# A minibinder against GDP-mannose pyrophosphatase

A lysine stands on a helix of our target, GDP-mannose pyrophosphatase from a Chlamydiota bacterium, offering a positive charge at the end of a long hydrocarbon stem. The site runs from that helix to the edge of a beta strand.

The target sequence is: MINSLKQKELESQAIASEKRIFEGKVFSVIREDLKFEGLPPHFWEIVQHPGAVALLPVTQKGTLLLIQQWRRPVEKILYEIPAGTLKKNEIPEKAAIRELQEEIGYLPKTLIPFGGLYSAPGFCSEYIHLYIAKDLSESTLPADDHEAIDIVELSLEEALGFIDDGTIQDAKTIISLLRYQRLLETHA

Our starting binder, 64 residues long, is: NYVPIVVELEGDEIELEAEILDEDDEHIVVYIVYNDKDYIVYARKDGDGLKVESIIYLDLDFNN

Computed backbone of the complex, before any changes:
């Protein structure tokens, strides 16, 4: 029986080969074959993703700004916090500011790093950096750049109710809302 | 890795050499510490200069 530290050590000694089997606009898929001395070979199919940011925008009155977004892979409109993929070599803070402006037309005057999460580490490398964005100011051209943005303003209680009844099903959104609730309870 | 910038922080106009954290063709992000607070300045490139679009308090101590 191999625990996680022993597995990590064993894999560091493996003879590895890698090939890219798909290259897309956002992610690629590679196959890694690991050969262990004295053990059967293993392989993985890995989705390589550049990473992402997601922000929980909080208004001056303490309400939250979410968006409604059509998600083709699941064929549903989901309630989500604003989010987007990192550009090549882009630091997460710059991506967070840019994505908030692009998606809801605001710039934050306070940005709070709020940890992060792996979205599906069993097969995907995506790490999502989380932020709370406060003291929001309108950007220069919010409506003209994205006329069909469906912004939804909710109280925290309403958002938590949407988690409970299944209206909110997006992982980064659920995690951010629950952790924010906990944060407010511990700082109250 | 540094750029001269003029910003208003906490009511004070400050000129300093600020650390560049990131940039692209249109924007630059610089980092400033002022009165023991961390700030990010998001500025648009405008000819030979920078136009400040947002001064962002980066609250690194929120969870402490």
């Amino acid at each position: 029986m191999i625990n996680s530290l022993k597995q990590k050590e064993l894999e560091s000694q493996a003879i590895a080969s890698e090939k890219r089997i798909f290259e897309g606009k956002v992610f690629s898929v590679i196959r890694e074959d690991l050969k262990f001395e004295g053990l059967p070979p293993h392989f993985w199919e890995i989705v390589q993703h550049p990473g992402a940011v997601a922000l929980l925008p909080v208004t001056q009155k303490g309400t939250l700004l979410l968006i409604q977004q059509w998600r083709r892979p699941v064929e549903k409109i989901l309630y989500e916090i604003p989010a987007g993929t990192l550009k090549k070599n882009e630091i997460p803070e710059k991506a967070a500011i840019r994505e908030l402006q692009e998606e809801i037309g605001y710039l934050p005057k306070t940005l709070i790093p709020f940890g992060g999460l792996y979205s599906a580490p069993g097969f995907c490398s995506e790490y999502i950096h989380l932020y709370i964005a406060k003291d929001l100011s309108e950007s220069t051209l919010p409506a003209d750049d994205h006329e069909a943005i469906d912004i939804v303003e909710l109280s925290l209680e309403e958002a938590l109710g949407f988690i409970d009844d299944g209206t909110i099903q997006d992982a980064k959104t659920i995690i951010s809302l629950l952790r924010y609730q906990r944060l407010l309870e511990t700082h109250a | 890795n540094y750029v001269p910038i003029v910003v208003e922080l906490e009511g004070d106009e400050i000129e300093l050499e600020a650390e560049i954290l990131d940039e692209d063709d249109e924007h630059i992000v610089v980092y400033i510490v002022y009165n023991d607070k961390d700030y990010i300045v998001y500025a648009r490139k405008d000819g030979d200069g920078l136009k400040v679009e947002s001064i962002i308090y980066l609250d690194l101590d929120f969870n402490n």

Every structure and outcome here comes from computation, and none has been checked at the bench. We compare each design with the baseline, the best design so far. Mutations are always in the binder, while residues numbered above 64, including our lysine, Lys94, belong to the target.

## The strand edge and the neighboring helix

We begin with Ile56 to Glu, whose predicted effect is that binding gets much weaker. Ile56, on the binder's fifth strand, rests against the target's Ile97, Thr110 and Leu111. With glutamate there, the binder cannot be placed reliably, probably because a largely hydrophobic patch offers a charge little compensation for losing water. We keep isoleucine.

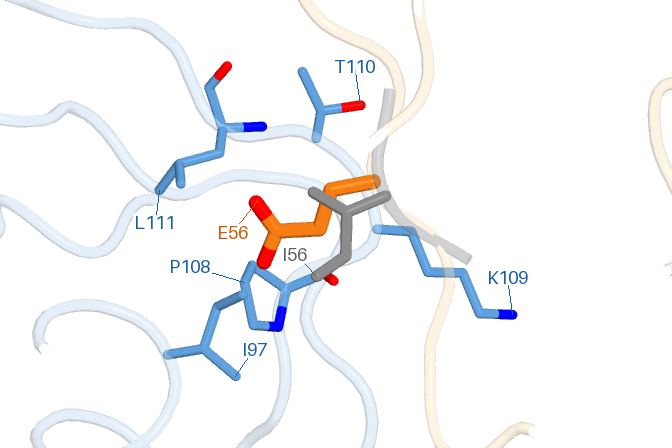
Ile56 to Glu is overlaid on the earlier pose, with the old side chain gray, the new one orange, and target residues Ile97, Pro108, Lys109, Thr110 and Leu111 blue. Each close-up shows one of several predicted models, with close polar atoms joined by dashes; the text goes by what most predictions agree on, which may be fewer bonds.

Asp24 to Asn with Ile40 to Thr seems to diminish predicted affinity sharply. In the baseline, the loop residue Asp24 forms a salt bridge with the target's Lys94, and Ile40, on strand four, leans on Glu93. The mutations remove a charge and shrink a hydrophobic side chain, and no dependable pose emerges. Either could be responsible, and neither is kept.

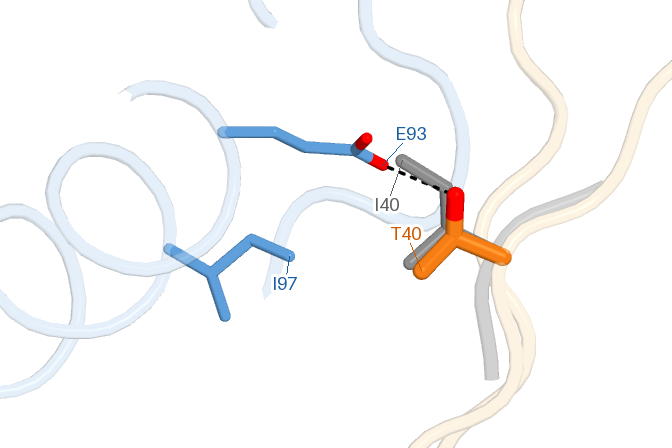
Ile40 to Thr is shown beside the target's Glu93 and Ile97.

Leu9 to Ile comes out as affinity-enhancing in the prediction. Neither side chain, on strand one, makes a lasting contact with the target, so the contacts do not explain the gain. Perhaps the beta-branched isoleucine suits the strand better. It joins the baseline.

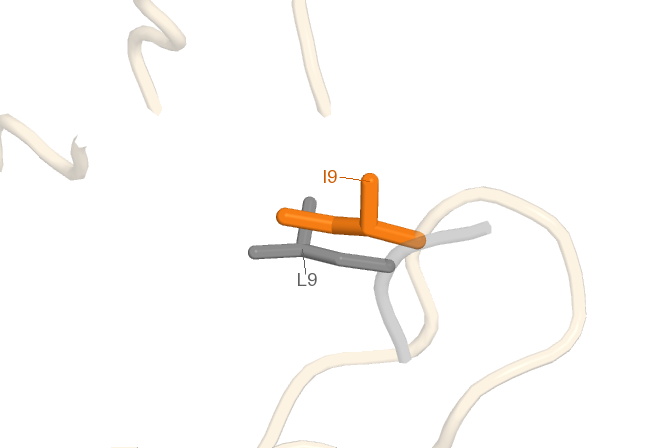
Leu9 to Ile is shown, with no target residue near enough to draw.

The expected effect of Val29 to Leu is stronger binding. On strand three, valine touches only the target's Lys94, whereas leucine also reaches Glu93. Both charged residues have nonpolar stems, and the longer side chain plausibly covers them better. We carry Leu29 forward.

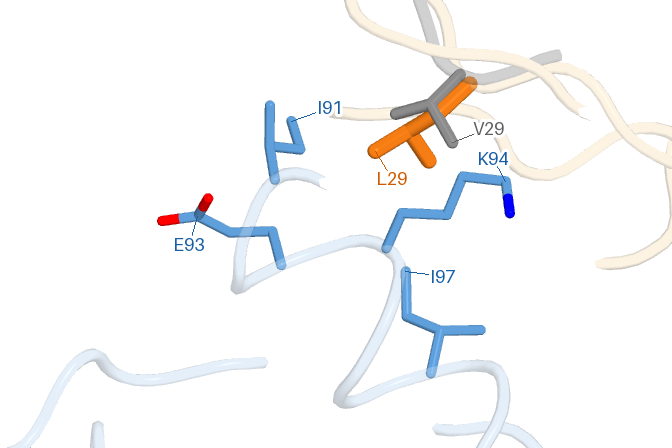
Val29 to Leu appears with the target's Ile91, Glu93, Lys94 and Ile97.

Ile40 to Met with Ile55 to Val appears to enhance modelled affinity. Position 40 still lies against the target's Glu93, and position 55, on strand five, still only grazes Lys109. What is new is that the binder's Leu29 now reaches Ile97. Flexible methionine may let its neighbor settle closer, but we cannot separate the mutations. Both enter the baseline.

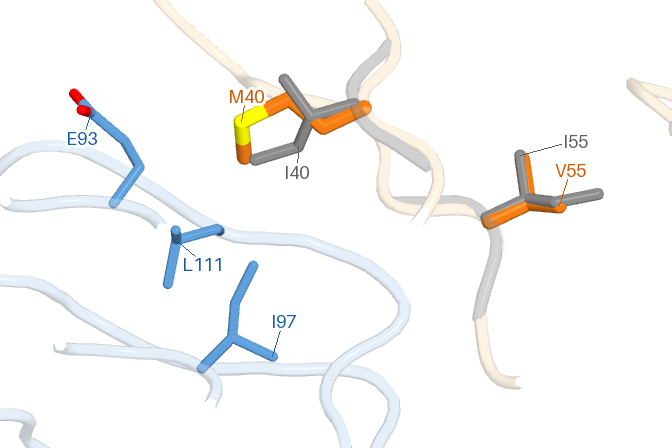
Ile40 to Met and Ile55 to Val are shown with the target's Glu93, Ile97 and Leu111.

## Around the helix face

Asp24 to Ala with Tyr42 to Phe is predicted to be strongly affinity-reducing. Alanine gives up the salt bridge to the target's Lys94. On strand four, Tyr42 lies against Ile97 and Leu107, but phenylalanine, lacking the hydroxyl, meets Leu141 instead. The binder's Asp22 gains a salt bridge to Lys94 while losing Ile91, and its Ile56 loses Leu111. The interface seems to shift, though we cannot say which mutation drives that. The baseline stands.

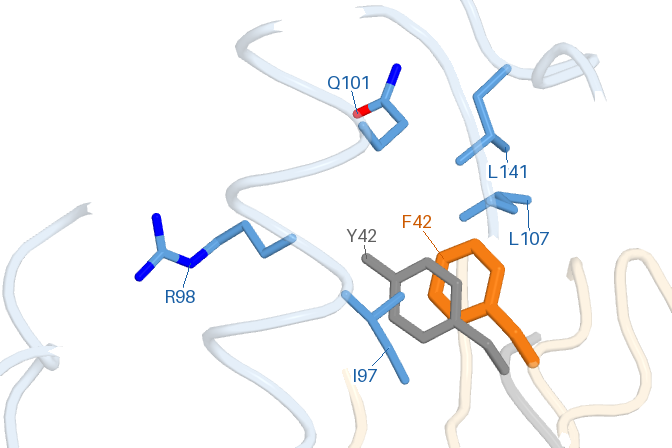
Tyr42 to Phe is shown among the target's Ile97, Arg98, Gln101, Leu107 and Leu141.

With Leu29 to Ile and Glu53 to Asp, the computed effect is much weaker binding. Isoleucine keeps the target's Lys94 but loses Glu93 and Ile97, and on strand five the shorter Asp53 loses faint contacts with Gln101 and Leu107. The binder's Tyr42 also leaves Leu107, and Asp22 trades its hydrogen bond to Ile91 for a salt bridge to Lys94. Branching near the backbone may cost position 29 its reach, although Asp53 could contribute. We keep neither.

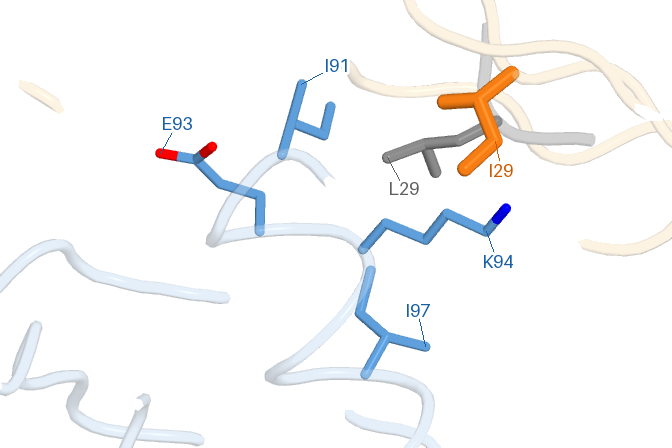
Leu29 to Ile appears with the target's Ile91, Glu93, Lys94 and Ile97.

## The rim and the loops

Val55 to Glu seems to leave predicted affinity about intact. Both side chains merely brush the target's Lys109, and no salt bridge appears despite the opposite charges. Side chains alternate sides along a strand, so position 55 probably avoids the hydrophobic patch that position 56 faces. Valine stays.

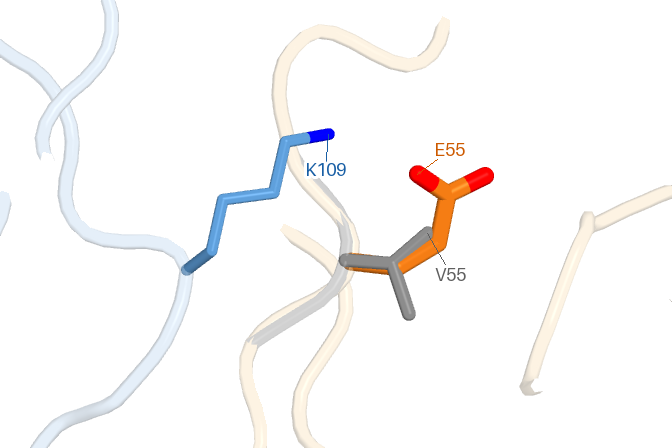
Val55 to Glu is shown near the target's Lys109.

Asp24 to Pro registers as affinity-reducing in the prediction. Proline has no charge and constrains the loop, and this position loses its hold on the target's Lys94. The binder's Asp25 takes over the salt bridge, His27 makes a backbone hydrogen bond with Lys94, and Tyr31 meets Ile91, while Leu21 and Asp22 let go of Ile91. The replacements apparently do not make up for the original arrangement, and we retain Asp24.

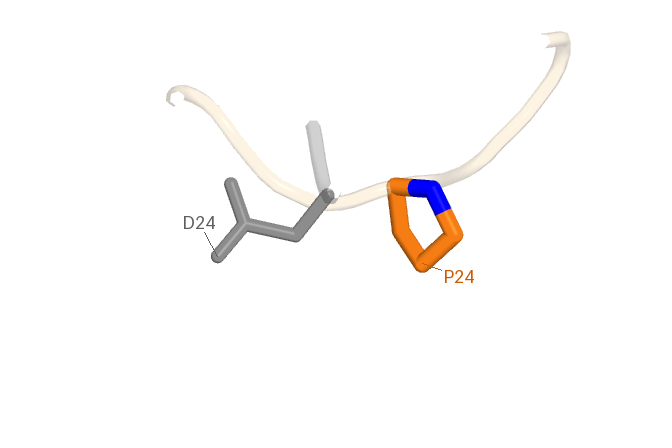
Asp24 to Pro is shown with the old binder overlaid on the new pose and no target residue close enough to draw.

The expected effect of Leu60 to Val is that binding gets neither clearly stronger nor weaker. Leucine in this loop rests on the target's Pro113, which the shorter valine only skims, and the binder's Tyr57 gains a contact with Thr110. Close packing by position 60 may matter little, or the changes may offset each other. The baseline is unchanged.

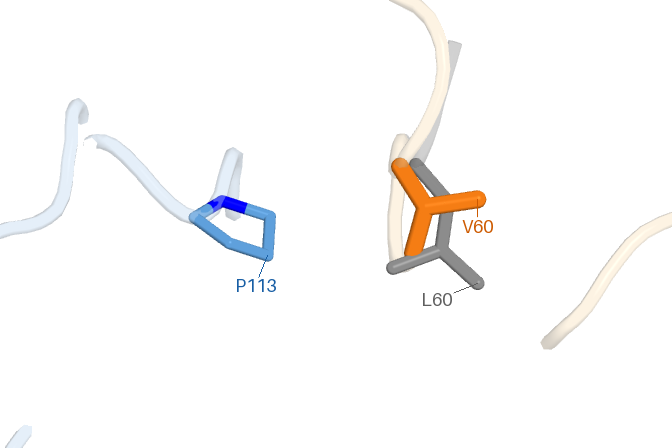
Leu60 to Val is shown beside the target's Pro113.

Leu29 to Val with Asp59 to Ile appears to diminish computed affinity. Valine retreats from the target's Glu93 and Ile97. In the loop after strand five, Ile59 preserves the backbone hydrogen bond with Leu111 and the contact with Ile112, and adds Thr110, while the binder's Leu60 slips off Pro113. Having seen leucine beat valine on its own, we can suspect position 29, but the effect of Ile59 remains unknown. Neither is adopted.

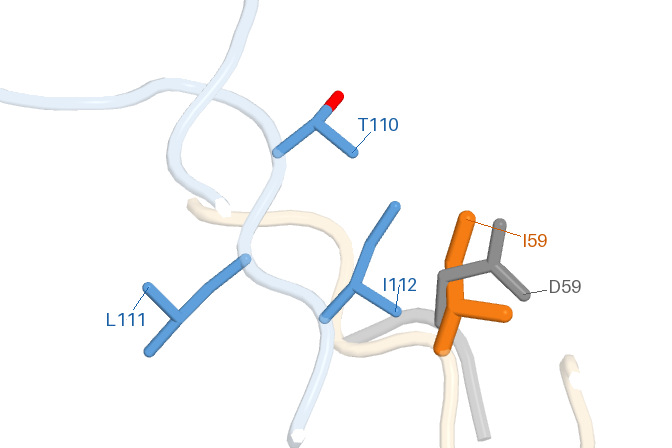
Asp59 to Ile appears with the target's Thr110, Leu111 and Ile112.

## The binder's tail and sheet

Phe62 to Ile is predicted to be roughly affinity-neutral. In the binder's tail, phenylalanine touches the target's Ile112 and Leu183, and its backbone hydrogen-bonds to His187. Isoleucine keeps Ile112 and exchanges the others for Phe114, while Tyr57 again picks up Thr110. One hydrophobic resting place seems about as good as another, and Phe62 stays.

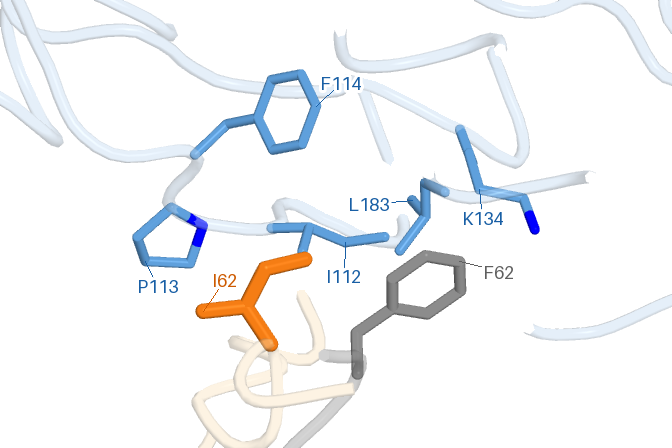
Phe62 to Ile is shown with the target's Ile112, Pro113, Phe114, Lys134 and Leu183.

The modelled effect of Ile5 to Leu is that binding stays about the same. Neither residue, on strand one, holds a contact with the target, and the fold presumably accommodates both. We keep Ile5.

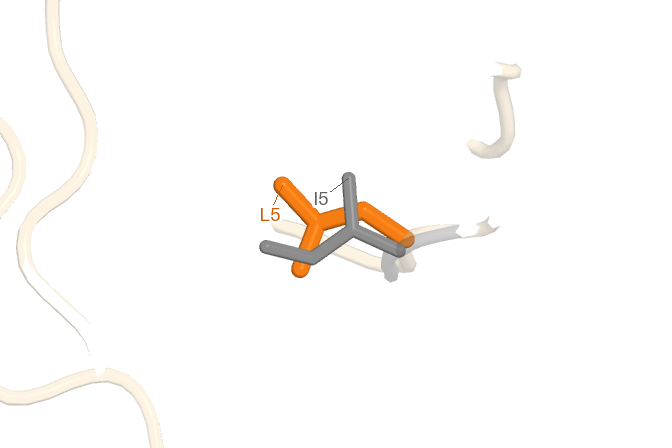
Ile5 to Leu is shown, with no target residue within drawing distance.

Tyr42 to Val seems to diminish predicted affinity greatly. The ring spans the target's Ile97 and Leu107, whereas valine finds no stable partner. The losses spread: the binder's Leu29 leaves Ile97, Asp24 no longer nestles against Lys94, and Ser54 loses its hydrogen bond to the backbone of Pro108. Tyrosine probably helps seat its neighbors, and it stays.

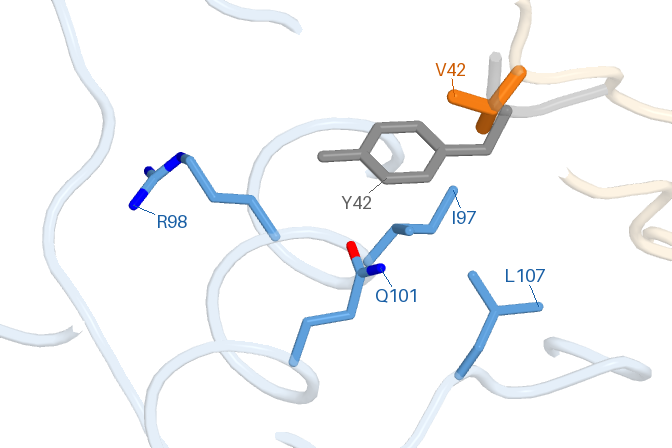
Tyr42 to Val appears with the target's Ile97, Arg98, Gln101 and Leu107.

Leu21 to Val with Phe62 to Thr comes out as about affinity-neutral in the prediction. On strand two, valine still meets the target's Ile91. Threonine retains the contacts with Ile112 and Leu183 and the backbone hydrogen bond to His187. Smaller side chains appear sufficient at both positions, but the baseline stands.

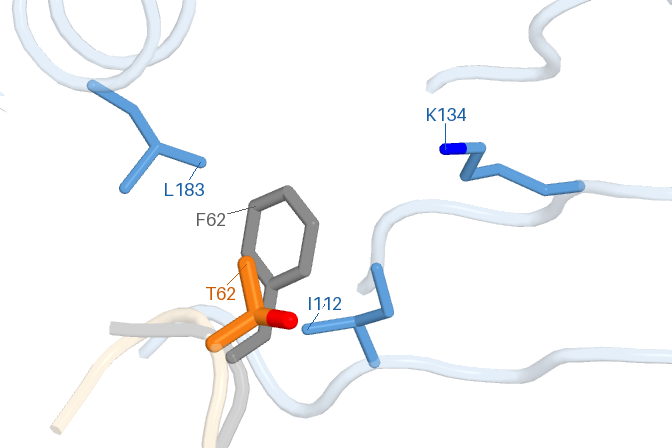
Phe62 to Thr is shown with the target's Ile112, Lys134 and Leu183.

## The whole interface

The best design carries Leu9 to Ile, Val29 to Leu, Ile40 to Met and Ile55 to Val. It is predicted to bind far better than the start, with a confidently modelled interface.

Its sequence is: NYVPIVVEIEGDEIELEAEILDEDDEHILVYIVYNDKDYMVYARKDGDGLKVESVIYLDLDFNN

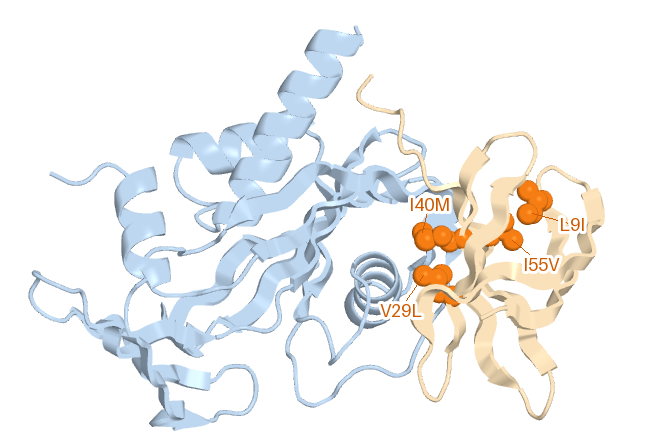
The final complex has the target in pale blue and the binder in pale orange, with side chains that differ from the start as orange spheres.

So what does this target want? Against its helix, the predictions favor leucine at binder position 29, reaching Glu93, Lys94 and Ile97, and tyrosine at 42, spanning Ile97 and Leu107. They favor aspartate at 24 for the salt bridge to Lys94, with Leu21 and Asp22 holding the target's Ile91. At the strand edge, they favor a hydrophobic isoleucine at 56, while the backbones of binder residues 57 and 59 pair with the target's strand. Isoleucine at 9 helps without any steady contact, and Met40 and Val55 are supported only as a pair.

Binder positions 5, 21, 55, 60 and 62 tolerate the substitutions tried. The predictions argue against a negative charge at 56, valine at 42, proline at 24 and probably other uncharged residues there, and valine or probably isoleucine at 29.